A valine on an exposed helix lies at the centre of this site, with small alanines to one side and charged side chains to the other. It belongs to a DUF4031 domain-containing protein from Cellulosimicrobium, the target here for a 122-residue nanobody. All structures and binding effects described here are predictions from computer-generated interfaces, not measurements.

Target sequence: MTVLIDPPAWPAHGTLFSHLVSDASLAELHAFAASIGVSPRAFDLDHYDVAAERYDVAVAAGAVPVGGRELARRLGASGLRVPG

Starting nanobody: QVQLQESGGGLVQAGGSLRLSCAASGTIYNILVMGWYRQAPGKERELVAGITSDGTPNYADSVKGRFTISRDNAKNTVYLQMNSLKPEDTAVYYCAVFSLKSYDSDSLKAYWGQGTQVTVSS

Numbering is sequential along each chain, not by an antibody scheme. The central valine is the target's Val57, which the binder initially meets with Val33 of CDR1 and with Phe98 and Leu108 of CDR3. The binder's framework and CDR2 cover target residues Val59 to Gly62, while its Leu32 reaches target Ile36 on a second helix. Each round mutates the baseline, the best design up to that point.

## Round 1: S107R

Binder Ser107, in CDR3, only grazes the target's Glu53 and Arg54. The S107R variant is predicted to bind about as strongly, so the baseline stays. The arginine makes the same marginal contacts and forms no salt bridge, despite the nearby glutamate.

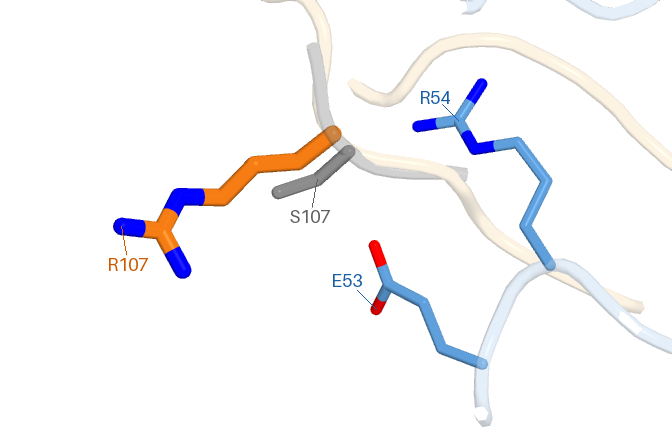
S107R beside target Glu53 and Arg54, with the old side chain gray, the new one orange and target residues blue. Each close-up shows one of several predicted models, with close polar atoms joined by dashes; the text counts only contacts that most of the models share.

## Round 2: G50I/F98W

In the binder, Gly50 of CDR2 brushes target Ala60, and Phe98 rests on target Asp56 and Val57. Our model estimates that G50I/F98W diminishes binding, and the pair is dropped. The variant has no reliable pose. Both mutations add bulk near the same helix, so crowding is plausible, though neither can be singled out.

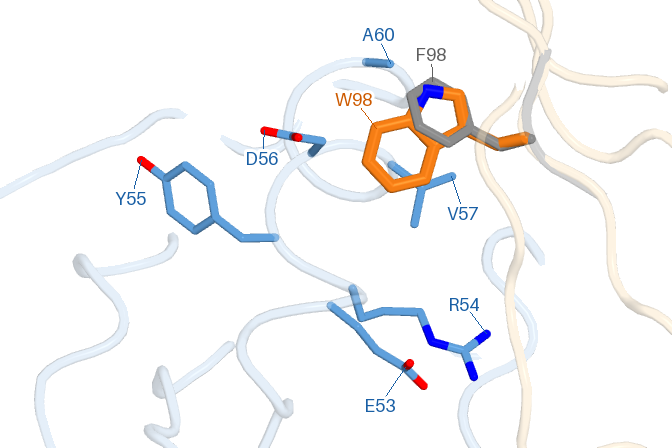
F98W, with the variant laid onto the earlier pose, near target Asp56, Val57 and Ala60.

## Round 3: L32Y

Leu32, in the binder's CDR1, lies against target Ile36. Were the binder to take on L32Y, the predicted result would be an improvement in binding, and this becomes the baseline. The tyrosine covers both Ile36 and Gly37. Elsewhere, binder Thr52 gains contact with target Ser35, while framework Tyr37 loses its hydrogen bond to the backbone of target Asp56. Broader coverage of the second helix may outweigh that loss.

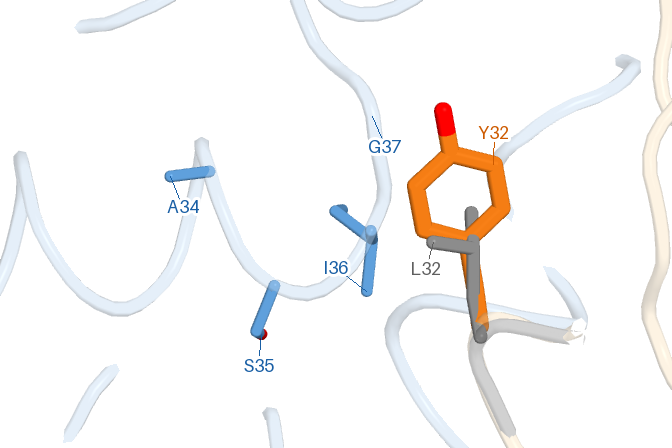
L32Y beside target Ser35, Ile36 and Gly37.

## Round 4: F98N

The binder is changed by F98N, removing a ring that now touches target Asp56, Val57 and Ala60. What follows in the prediction is severe impairment, and the mutation is discarded. No convincing pose emerges. A small polar amide is presumably a poor substitute for a ring covering the nonpolar valine and alanine.

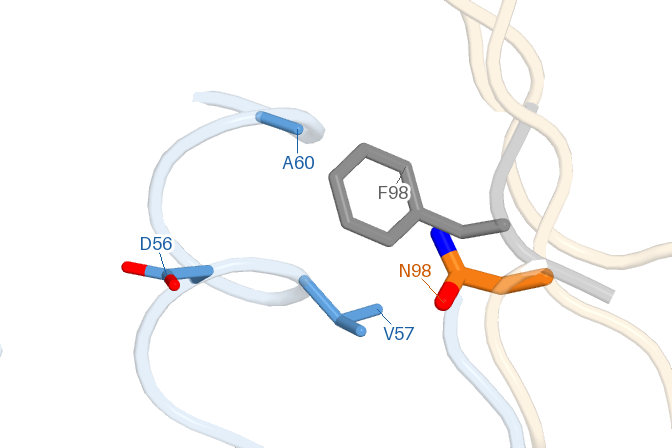
F98N near target Asp56, Val57 and Ala60.

## Round 5: G50S/D106T

Binder Gly50 sits at the edge of target Ala60, and Asp106 in CDR3 hydrogen-bonds through its backbone to target Arg54. The G50S/D106T variant is expected to bind far less strongly and is set aside. It cannot be placed with confidence. There may be no room for a side chain at 50, or branched threonine may disturb the loop, but the two effects are not separated.

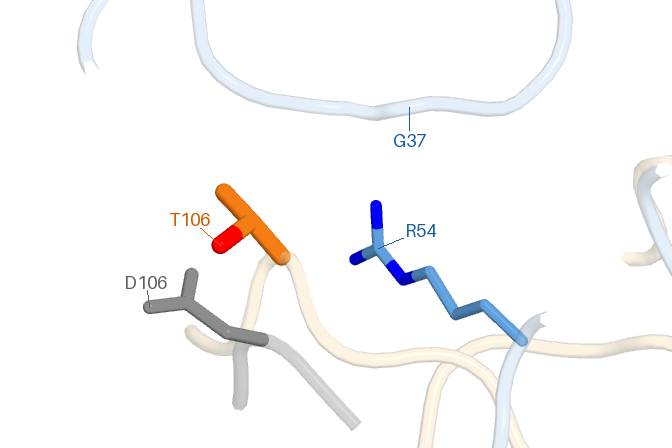
D106T with target Gly37 and Arg54.

## Round 6: F98Y/D106E/S107H/L108E

These mutations all fall in CDR3. Phe98 covers target Asp56, Val57 and Ala60, Asp106 bonds to target Arg54, Ser107 skims target Glu53 and Arg54, and Leu108 leans on Arg54 and Val57. Our model estimates that F98Y/D106E/S107H/L108E greatly diminishes binding, so none is kept. The pose is uncertain. Placing a charged glutamate against Val57 is one possible cause among the four changes.

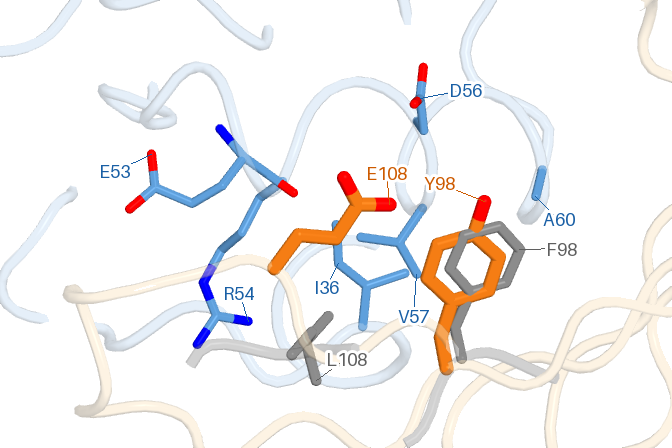
L108E and F98Y near target Arg54, Asp56, Val57 and Ala60.

## Round 7: Y32L/F98Y

Binder Tyr32 spans target Ile36 and Gly37, while Phe98 still covers target Asp56, Val57 and Ala60. Were the binder to take on Y32L/F98Y, binding would be expected to improve, making this the new baseline. The restored leucine touches only Ile36, and Tyr98 only Val57.

This design differs from the start by F98Y alone, yet outranks a design that had already surpassed the start, so Tyr98 earns credit. Its hydroxyl may suit a partly exposed position while the ring still covers the valine, although the contacts do not explain the gain.

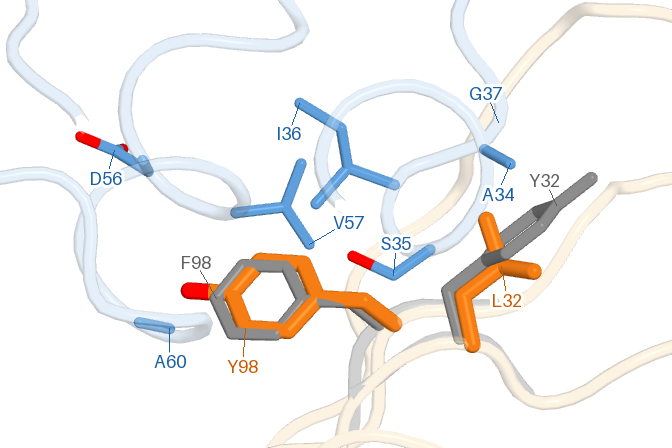
Y32L and F98Y with target Ile36, Gly37, Asp56, Val57 and Ala60.

## Round 8: T52I/N58R/Y98F/L100I

The binder is changed by T52I/N58R/Y98F/L100I. In CDR2, Thr52 touches target Ser35 and Ala61, and Asn58 bonds to the backbone of target Ala60 while resting on Gly62. In CDR3, Tyr98 meets target Val57 and Leu100 grazes target Arg54. A steep predicted loss of binding follows, and the baseline stands. No dependable pose is found. Larger CDR2 side chains may fit poorly against the end of the helix, and the favorable Tyr98 is also gone.

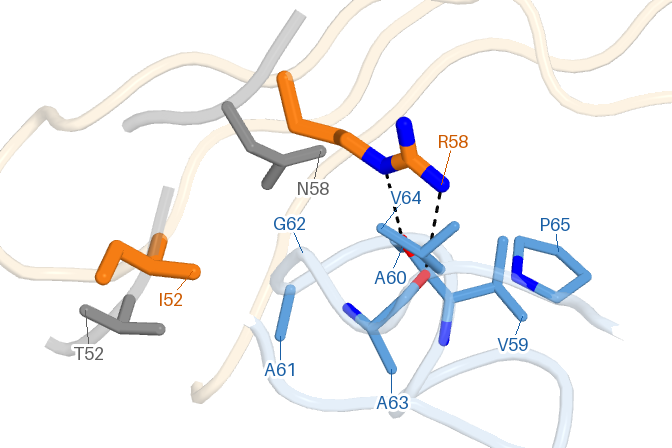
N58R and T52I near target Val59, Ala60, Ala61 and Gly62.

## Round 9: D106L/S107N

Binder Asp106 holds target Arg54 by a backbone hydrogen bond, and Ser107 lightly touches target Glu53 and Arg54. The D106L/S107N variant is predicted to bind less strongly and is not retained. Leu106 keeps the backbone bond, while Asn107 grazes only Arg54. The contacts change too little to explain the loss, though leucine may be ill suited to these charged surroundings.

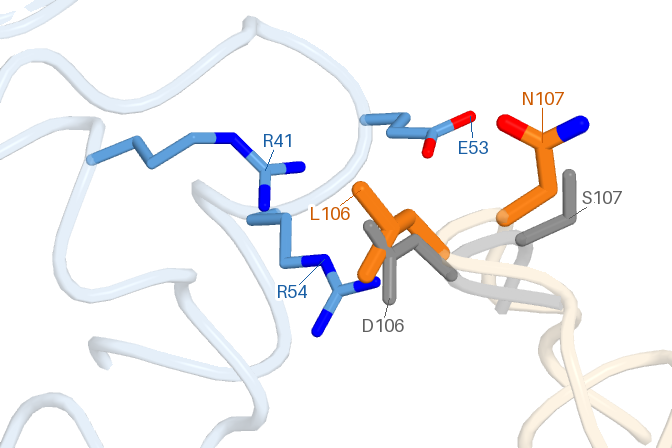
D106L and S107N with target Arg41, Glu53 and Arg54.

## Round 10: V33P/T52A/N58E/D106K

Binder Val33 sits on target Val57 and Ala60, and Thr52 on target Ser35 and Ala61. The binder's Asn58 and Asp106 hydrogen-bond to target Ala60 and Arg54, respectively. Our model estimates that V33P/T52A/N58E/D106K sharply diminishes binding, leaving the baseline unchanged. The variant lacks a credible pose. Proline could distort CDR1 and lysine could repel Arg54, but four simultaneous changes leave the cause open.

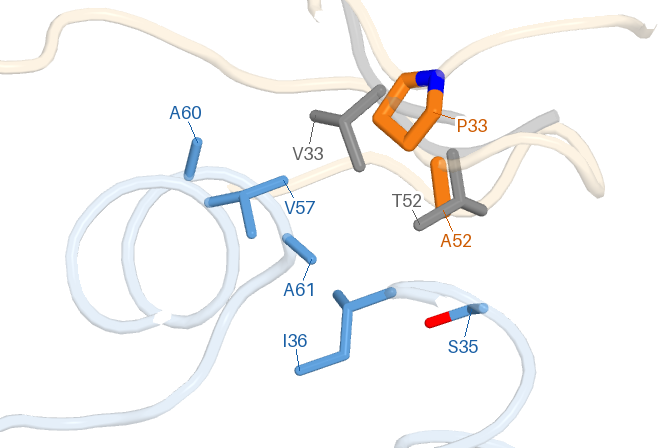
V33P and T52A, with the variant laid onto the earlier pose, near target Ser35, Val57, Ala60 and Ala61.

## Round 11: G55L/S107R/K109R/A110S

Binder Gly55 in CDR2 and Lys109 and Ala110 in CDR3 make no lasting target contact, while Ser107 skims target Glu53 and Arg54. Were the binder to take on G55L/S107R/K109R/A110S, the computed result would be stronger binding, and all four enter the baseline.

Arg107 now forms a salt bridge with Glu53, and the other three new residues stay clear of the target. Binder Leu32 gains contact with target Gly37, and Leu108 with Glu53. The bridge is a tempting explanation, but S107R alone was neutral in round 1, and the other mutations could act by adjusting the loops.

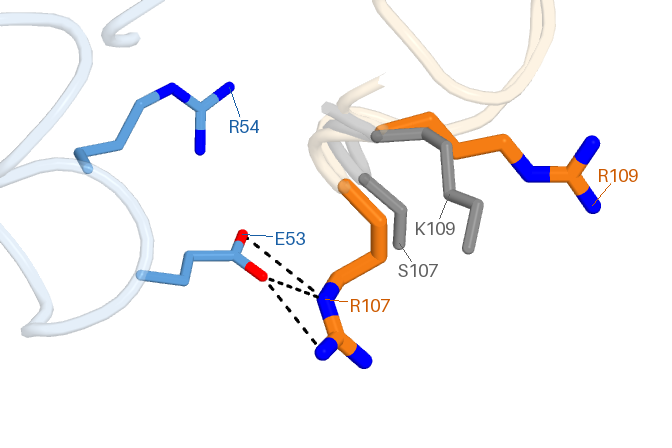
S107R and K109R with target Glu53 and Arg54.

## Round 12: R107L/L108M

The binder is changed by R107L/L108M. Arg107 pairs with target Glu53, while Leu108 bonds to Glu53 through its backbone and nestles against target Glu53, Arg54 and Val57. The predicted consequence is impaired binding, so the pair is rejected. Leu107 merely brushes Arg54, and Met108 keeps Arg54 and Val57 but loses Glu53. Binder Val33 picks up target Ala61. Releasing Glu53 at both positions may account for the decline.

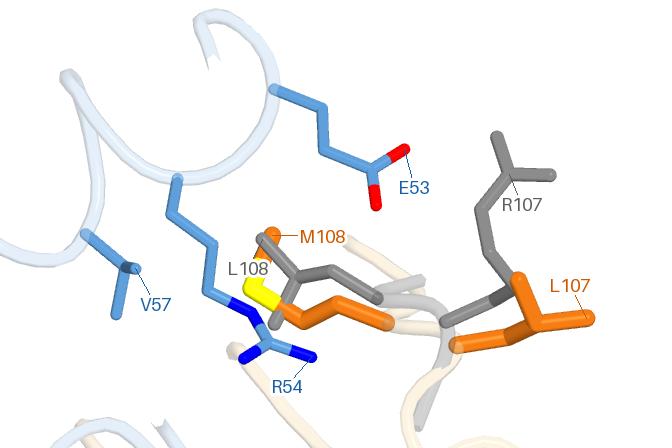
L108M and R107L beside target Glu53, Arg54 and Val57.

## Round 13: D54A/D106S

The binder's Asp54, in CDR2, has no steady partner, and its Asp106 bonds through the backbone to target Arg54. The D54A/D106S variant is expected to bind about as strongly, and the baseline is retained. Binder Ala54 also stays off the target, and Ser106 preserves the bond. The negative charge at 106 thus appears dispensable, as befits a contact made by the main chain.

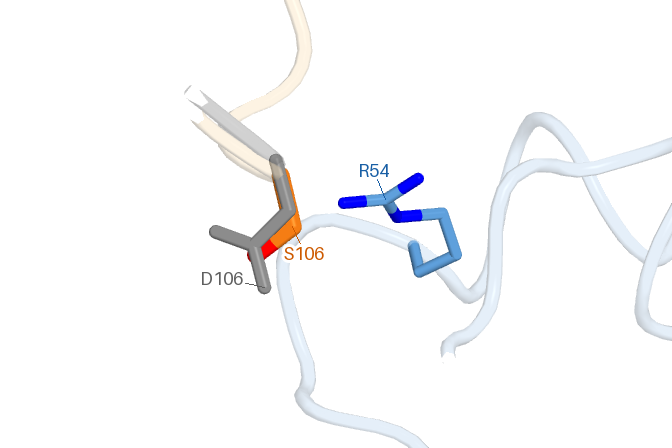
D106S beside target Arg54.

## Round 14: T52I

Binder Thr52 lies between target Ser35 and Ala61. Our model estimates that T52I strongly diminishes binding, and threonine stays. Isoleucine touches the same two residues, and binder Val33 gains Ala61. However, binder Asn58 loses both its contact with Ala61 and its hydrogen bond to the backbone of target Ala60, and Leu108 loses its backbone bond to target Glu53. The larger side chain seems to shift the binder out of register, which may also have contributed in round 8.

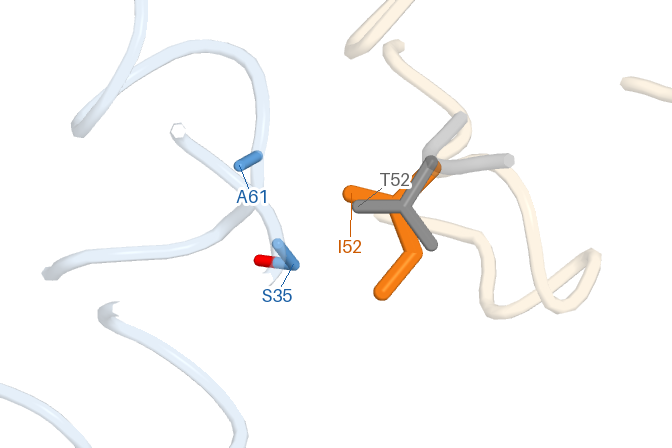
T52I with target Ser35 and Ala61.

## Round 15: R107L

Binder Arg107 forms the salt bridge with target Glu53. Were the binder to take on R107L, the prediction would be essentially no change in binding, so arginine remains. Leu107 only grazes target Arg54, binder Leu108 lets go of Glu53, and Asn58 loses its bond to target Ala60.

These contacts therefore seem less important than they look, and the lost hydrogen bonds are unlikely to explain round 14 by themselves. The comparison also points to L108M as the liability in round 12, perhaps because flexible methionine fits less snugly.

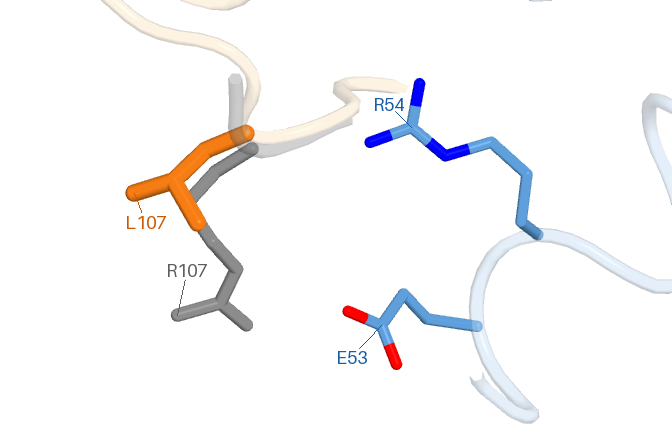
R107L beside target Glu53 and Arg54.

## Round 16: L32N/L108F

The binder is changed by L32N/L108F. Leu32 covers target Ile36 and Gly37, and Leu108 engages target Glu53, Arg54 and Val57. What follows is a large predicted drop in binding, and both leucines stay. Asn32 makes no stable contact, while Phe108 trades Glu53 for Ile36. Binder Ile31 moves onto Ile36 and Gly37, and Val33 onto target Ala61, but the Arg107 salt bridge and the Asn58 bond to target Ala60 disappear. The interface apparently rearranges, and either mutation could be responsible.

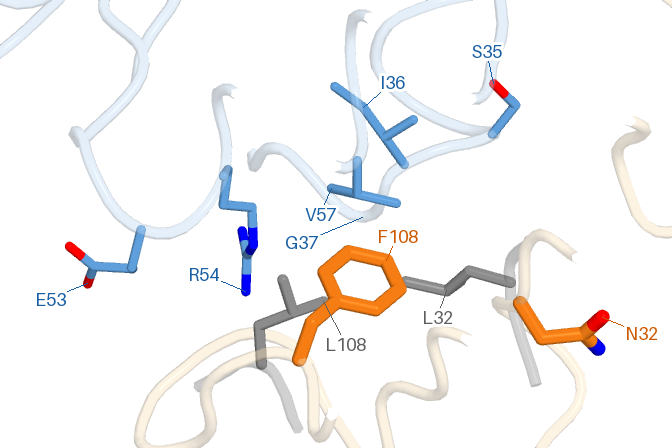
L108F and L32N near target Ile36, Gly37, Glu53, Arg54 and Val57.

## Round 17: L32Y/Y98H

Binder Leu32 rests on target Ile36 and Gly37, and Tyr98 on target Val57. The L32Y/Y98H variant is predicted to bind much less strongly and is not adopted. Its pose is unresolved. Since Tyr32 was favorable in round 3, suspicion falls on the smaller, more polar His98, although the background has changed since then.

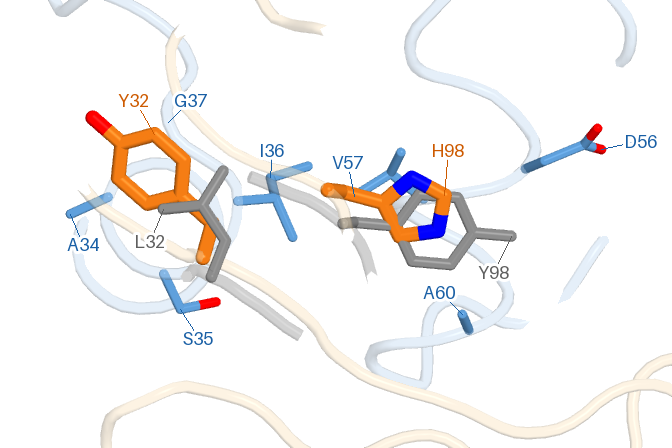
L32Y and Y98H near target Ile36, Gly37, Val57 and Ala60.

## The resulting design

The best design is that of round 11, which carries G55L/F98Y/S107R/K109R/A110S relative to the start. It is predicted to bind far more strongly than the starting nanobody, with moderate confidence in the modelled interface.

Final sequence: QVQLQESGGGLVQAGGSLRLSCAASGTIYNILVMGWYRQAPGKERELVAGITSDLTPNYADSVKGRFTISRDNAKNTVYLQMNSLKPEDTAVYYCAVYSLKSYDSDRLRSYWGQGTQVTVSS

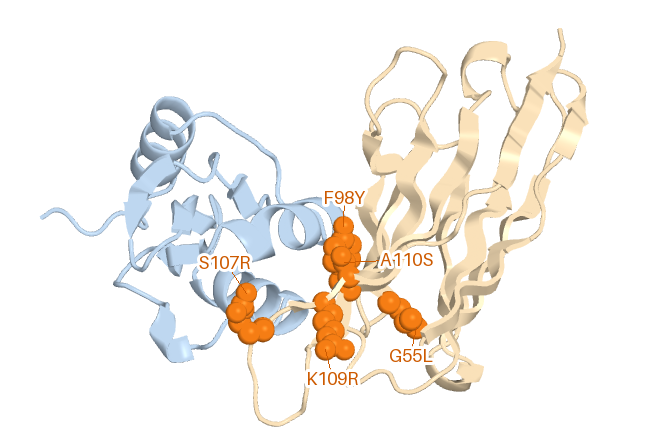
The whole final complex, with the target pale blue, the binder pale orange and side chains that differ from the start as orange spheres.

The predictions favor a close nonpolar fit around target Val57 and Ala60, supplied by binder Val33, Leu47, Tyr98 and Leu108. Position 98 does best with tyrosine and accepts phenylalanine, whereas asparagine is strongly disfavored. Leucine is preferred at 108, and position 32 suits leucine or, in at least one background, tyrosine against target Ile36.

Near target Ser35 and Ala61, the models favor compact threonine at binder position 52 over isoleucine, with Asn58 bonding to the backbone at the helix end. Toward target Glu53 and Arg54 there is more latitude: binder position 106 takes aspartate or serine, and 107 needs no salt bridge. The choices to avoid are extra bulk at 52 and small polar residues at 98. More tentatively, because they were tested only in combinations, the predictions also discourage side chains at 50 and polar replacements for the leucines at 32 and 108.